Designing a nanobody against a bacterial zinc ribbon protein

How can one binder surface suit both greasy and charged side chains? That is the problem posed by this site on a bacterial zinc ribbon domain-containing protein, where hydrophobic residues lie among acidic and basic ones. Every structure and binding effect described here is a computational prediction, not a measurement.

Target sequence: MGMSYEAICNDCGAKFTANEGGGFVFHLLHCDRCGAERAISFKEIGEPHLRYIKGLGVPYSGMTAEHDRHIQETYPGDPMDRDEYEAAVEQLCGQCECGGAYRFNAPPRCPECRSANLRKDPAARRICYD

Starting nanobody: QVQLVESGGGLVQAGGSLRLSCAASGSVSTIEIYGWYRQAPGKERELVAAIFYDSDNTYYADSVKGRFTISRDNAKNTVYLQMNSLKPEDTAVYYCAAMISTNYRWYWGQGTQVTVSS

Nanobody numbering is sequential. Mutations are always in the binder, and each variant is compared with the parent sequence, the best design so far.

1. I51V shortens a CDR2 residue that only grazes target M63. Would it help or hurt the interaction? Prediction: neither, really. Valine grazes M63 too, so the missing methyl group probably contributes little. The parent stays.

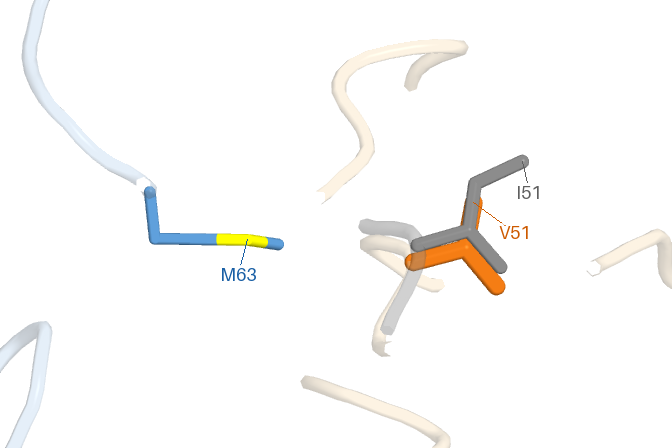
I51V beside target M63, with the old side chain gray, the new one orange and target residues blue. Each close-up shows one of several predicted models, with close polar atoms joined by dashes; some don't hold up in repeat predictions, and the text doesn't count them.

2. A50S, F52R and Y104F come together. In CDR2, A50 touches target M63, and F52 touches V25 and M63. Y104, in CDR3, lies against target V25, F26, A39 and S41, hydrogen-bonding to the last. Is this variant a tighter or looser binder? Prediction: far looser. No reliable pose emerges. Polar groups facing a hydrophobic patch may be costly, as may losing the tyrosine hydroxyl, but the effects cannot be separated.

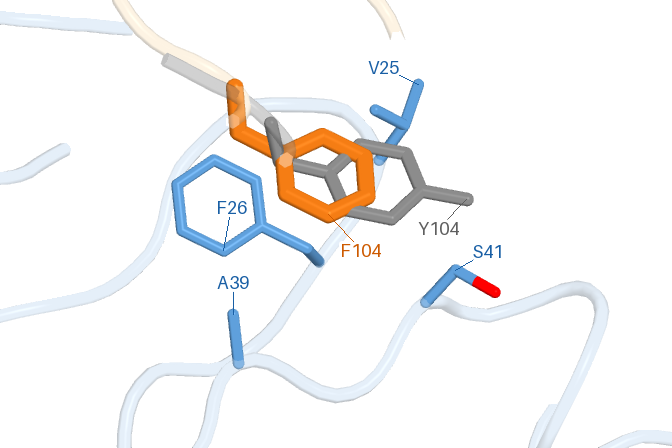
Y104F with target V25, F26, A39 and S41.

3. Y59M replaces a CDR2 ring resting on target M63, while I100L alters a CDR3 residue with no lasting target contact. What do they do to binding? Prediction: they enhance it. M59 reaches both F24 and M63 of the target, and binder L47 picks up M63 as A50 and F52 lose it. Flexible methionine may suit this greasy patch, though I100L could contribute indirectly. This variant becomes the parent.

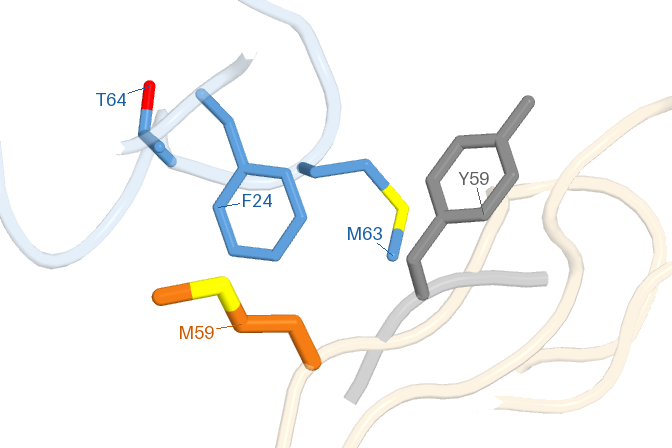
Y59M with target F24, M63 and T64.

4. M99L changes a CDR3 residue nestled against target V25 and F26. What is its expected effect? Prediction: stronger binding. L99 only brushes those residues, while binder Y104 gains contact with V25. The contacts do not readily explain the improvement, though leucine may fit the loop with less freedom to move. M99L is carried forward.

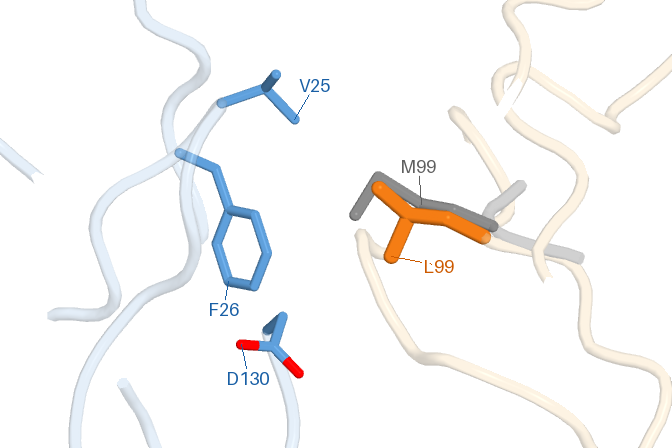
M99L with target V25, F26 and D130.

5. Y104P and R105L alter adjacent CDR3 residues. Y104 covers target V25, F26, A39 and S41, while R105 touches target N19 and forms a salt bridge with E37. Would the pair help or hurt? Prediction: hurt, badly. The binder has no dependable placement. A broad ring and a positive charge disappear together, and proline may also distort the loop.

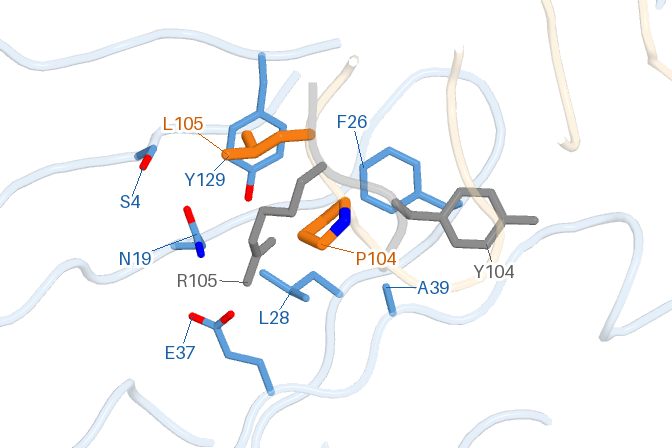
Y104P and R105L amid target residues including N19, F26, E37 and A39.

6. F52Y, Y104F and R105K are conservative swaps. F52 now just skims target V25, Y104 spans V25, F26, A39 and S41, and R105 meets N19 and E37. Is the variant tighter or looser? Prediction: looser. Y52 still skims V25, but F104 loses it, and K105 keeps the salt bridge while losing N19. These small losses may add up, although no single mutation can be blamed.

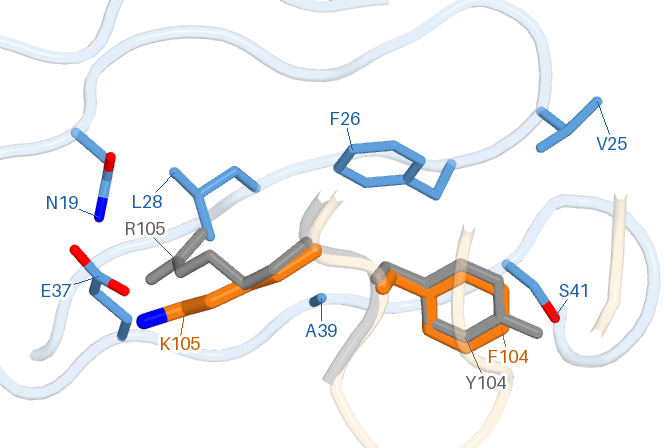
Y104F and R105K with target residues including N19, V25, F26, E37 and S41.

7. F52T, N103R and Y104K act on two loops. F52 lightly touches target V25, N103 in CDR3 lightly touches A39, and Y104 covers V25, F26, A39 and S41. What happens to binding? Prediction: it is severely impaired. The complex cannot be placed with confidence. Removing aromatic rings while adding charges near hydrophobic surface is a plausible cause.

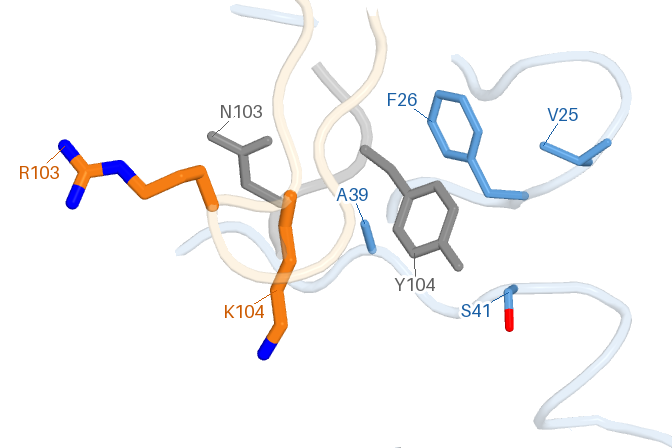
Y104K and N103R, laid onto the parent's pose, with target V25, F26, A39 and S41.

8. R105T replaces the arginine that touches target N19 and pairs with E37. What effect should we expect? Prediction: diminished binding. T105 makes no persistent target contact. Because this mutation stands alone, it is good evidence for the arginine: threonine probably lacks both the reach and the charge to engage E37.

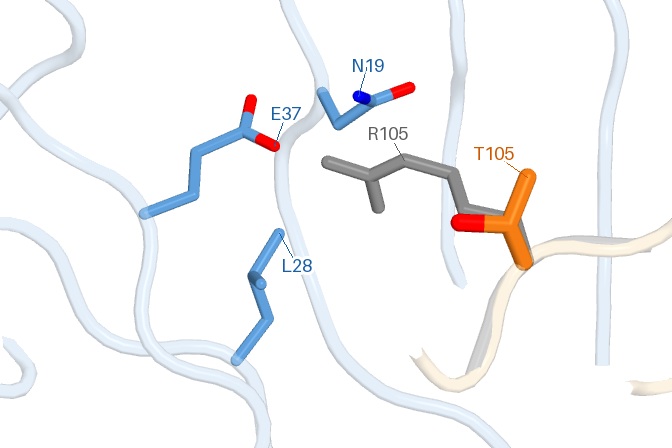
R105T with target N19, L28 and E37.

9. D56P, M59Y and W106F are combined. D56, in CDR2, has no regular target contact, M59 touches target F24 and M63, and W106, in CDR3, touches F24 and D130. Would they help or hurt? Prediction: help. F106 sits against target F26, Y129 and D130, and the restored Y59 meets G62 and M63. Binder A50 and F52 regain M63 as L47 loses it, and F52 settles against V25. The smaller ring at 106 may seat better, and P56, still out of contact, may stiffen its loop, but neither is tested alone. This is the new parent.

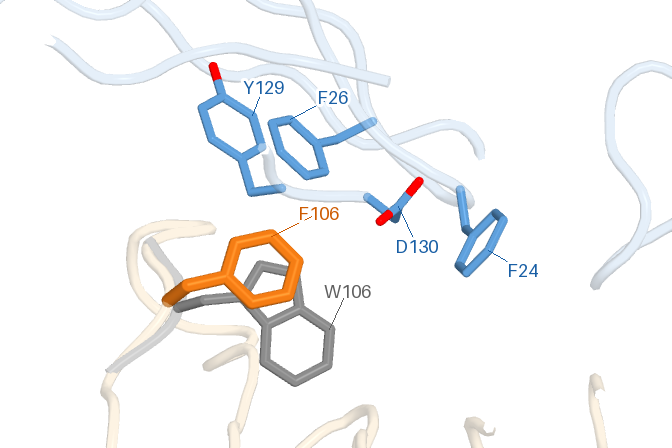
W106F with target F24, F26, Y129 and D130.

10. I51V is tried on this parent, where I51 again only grazes target M63. Is the variant tighter or looser? Prediction: neither; it roughly matches the parent. V51 keeps the same faint contact, suggesting that this position is peripheral. I51 stays.

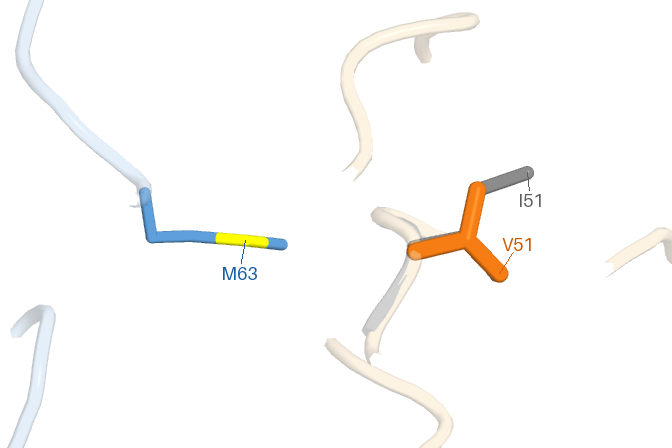
I51V beside target M63.

11. F52L, Y59N and F106Y change three aromatic residues. F52 touches target V25 and M63, Y59 touches G62 and M63, and F106 touches F26, Y129 and D130. What do they do to binding? Prediction: they leave it essentially unchanged. L52 keeps only M63, N59 meets F24 and M63, and binder A50 loses M63. Y106 gives up F26 but hydrogen-bonds to the backbone of D130. Gains and losses may cancel, and the parent is retained.

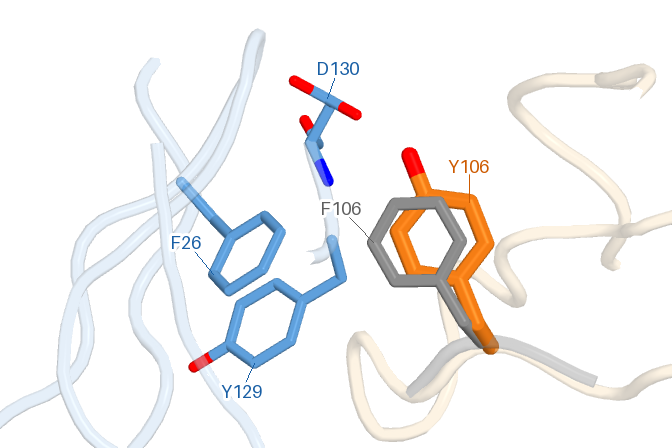
F106Y with target F26, Y129 and D130.

12. I33L and I51V each change an isoleucine. I33, in CDR1, rests against target F24 and V25, while I51 skims M63. What is the expected effect? Prediction: little or none. L33 only brushes target F24 and M63, and V51 still skims M63. Position 33 seems to tolerate a similarly sized aliphatic residue despite the lighter contact. Neither mutation is kept.

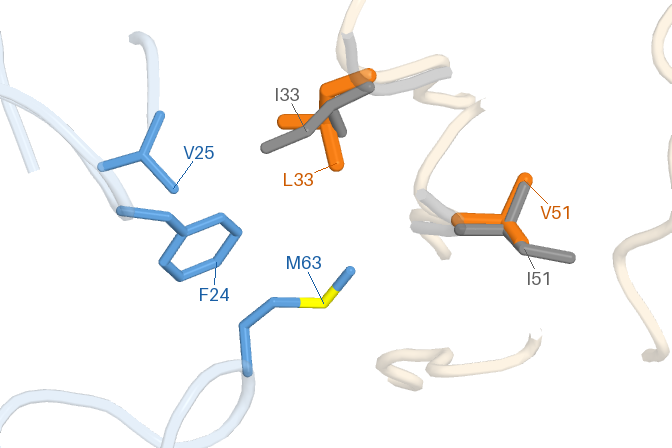
I33L and I51V with target F24, V25 and M63.

13. L99M and F106W restore two starting residues. L99 touches target F26, and F106 touches F26, Y129 and D130. Would this help or hurt? Prediction: hurt, by a large margin. M99 touches both V25 and F26, whereas W106 keeps Y129 and D130 but loses F26. The result agrees with the earlier preference for leucine at 99, and the larger ring may also fit poorly beside F26.

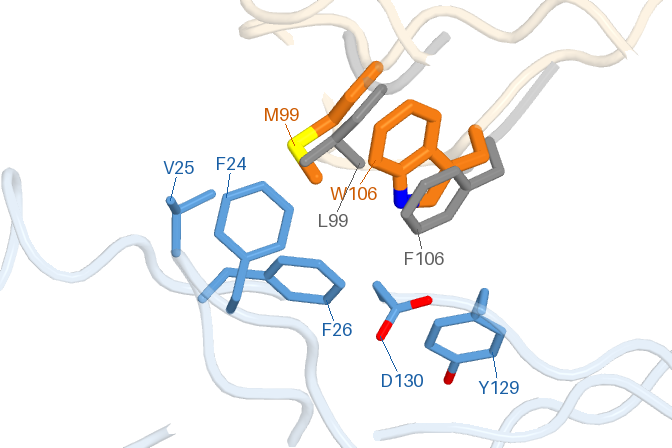
F106W and L99M with target F24, V25, F26, Y129 and D130.

14. I33F enlarges the residue against target F24 and V25, while L99A shrinks the one against F26. Is the variant tighter or looser? Prediction: much looser. No trustworthy pose is found. Phenylalanine may crowd one spot while alanine leaves a gap at the other, and either could be responsible.

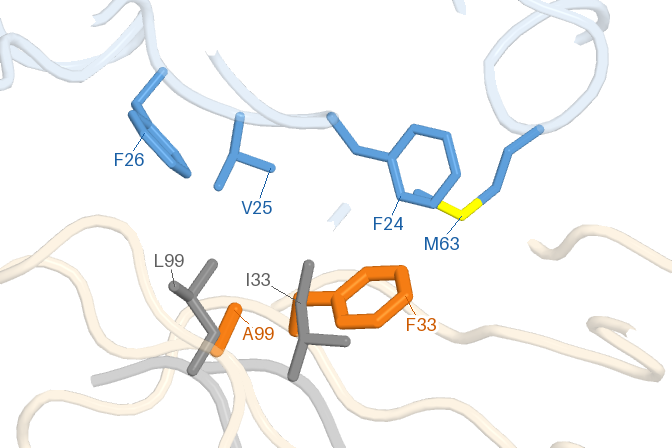
I33F and L99A with target F24, V25, F26 and M63.

15. A50Q lengthens a small residue that touches target M63. What does it do to binding? Prediction: it sharply impairs it. Q50 reaches target F24 as well as M63, but binder I33 trades F24 for M63, and framework Y37 loses a hydrogen bond to target D130. The long polar side chain appears to wedge into a tight hydrophobic space and disturb its neighbours.

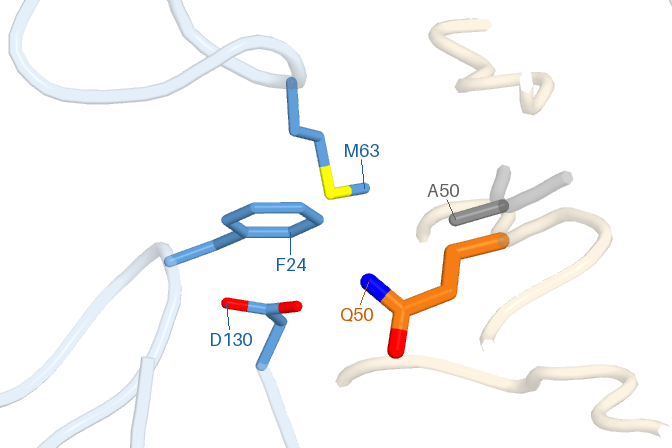
A50Q with target F24, M63 and D130.

16. E32P changes a CDR1 residue that brushes target V25, and L99V shortens the contact with F26. What effect is expected? Prediction: greatly diminished binding. The variant finds no convincing pose. Valine may fall short of F26, or proline may bend CDR1 unfavorably; this pairing cannot tell us which.

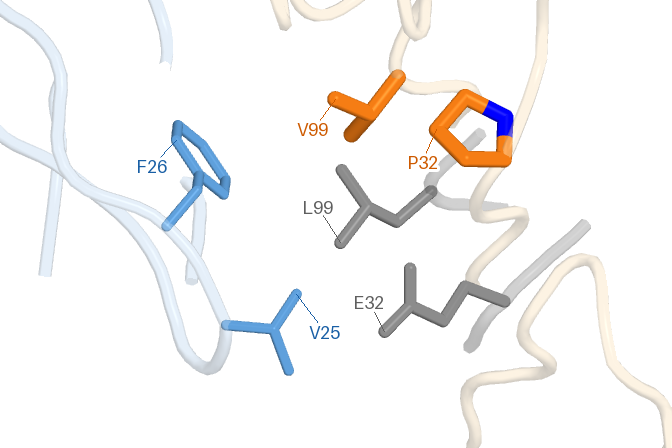
L99V and E32P with target V25 and F26.

17. E32L puts a hydrophobic side chain in place of the glutamate that brushes target V25. Would it help or hurt? Prediction: hurt. L32 still only brushes V25, while binder Y104 loses V25 and gains a hydrogen bond to target S41. These shifts do not clearly explain the decline. The parent keeps E32.

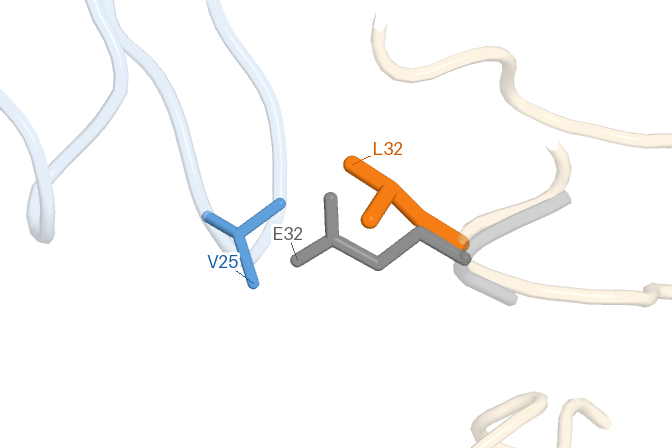
E32L beside target V25.

The best design overall is variant 9, which differs from the start by D56P, M99L, I100L and W106F. It is predicted to bind far better than the starting nanobody, with moderate confidence in the modelled interface.

Final sequence: QVQLVESGGGLVQAGGSLRLSCAASGSVSTIEIYGWYRQAPGKERELVAAIFYDSPNTYYADSVKGRFTISRDNAKNTVYLQMNSLKPEDTAVYYCAALLSTNYRFYWGQGTQVTVSS

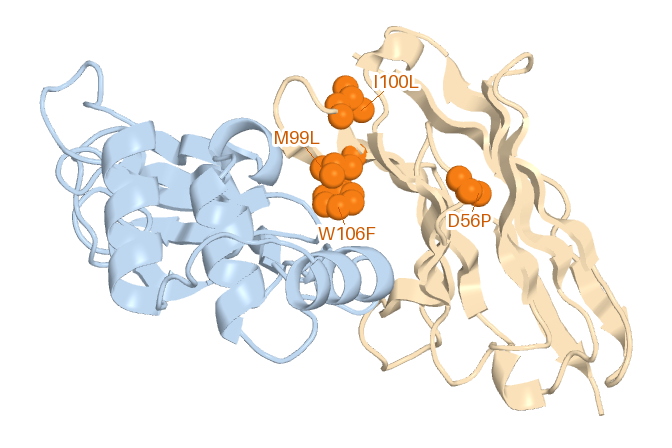
The final complex, with the target pale blue, the binder pale orange and side chains that differ from the start as orange spheres.

So what does this target want? The predictions favor well-fitted hydrophobic side chains over its F24, V25, F26 and M63. On the binder, that means leucine rather than methionine at 99, a small residue at 50 and a medium aliphatic one at 33. The best design also sets Y104 across target V25, F26 and S41, and F106 against F26, Y129 and D130, although the evidence for both comes from combined mutations. Binder positions 51, 52 and 59 appear more forgiving.

Around this core, the predictions favor binder R105 opposite target E37, and glutamate over leucine at binder position 32. The framework, never mutated here, completes the modelled interface: Y37 hydrogen-bonds to target D130, E44 pairs with R126, L47 touches F24 and D130, and R45 and W108 rest on I127.

The changes to avoid are a long polar residue at 50 and loss of the positive charge at 105. Shrinking 99, removing the ring at 104 and placing phenylalanine at 33 also look risky, though each was seen only alongside other mutations.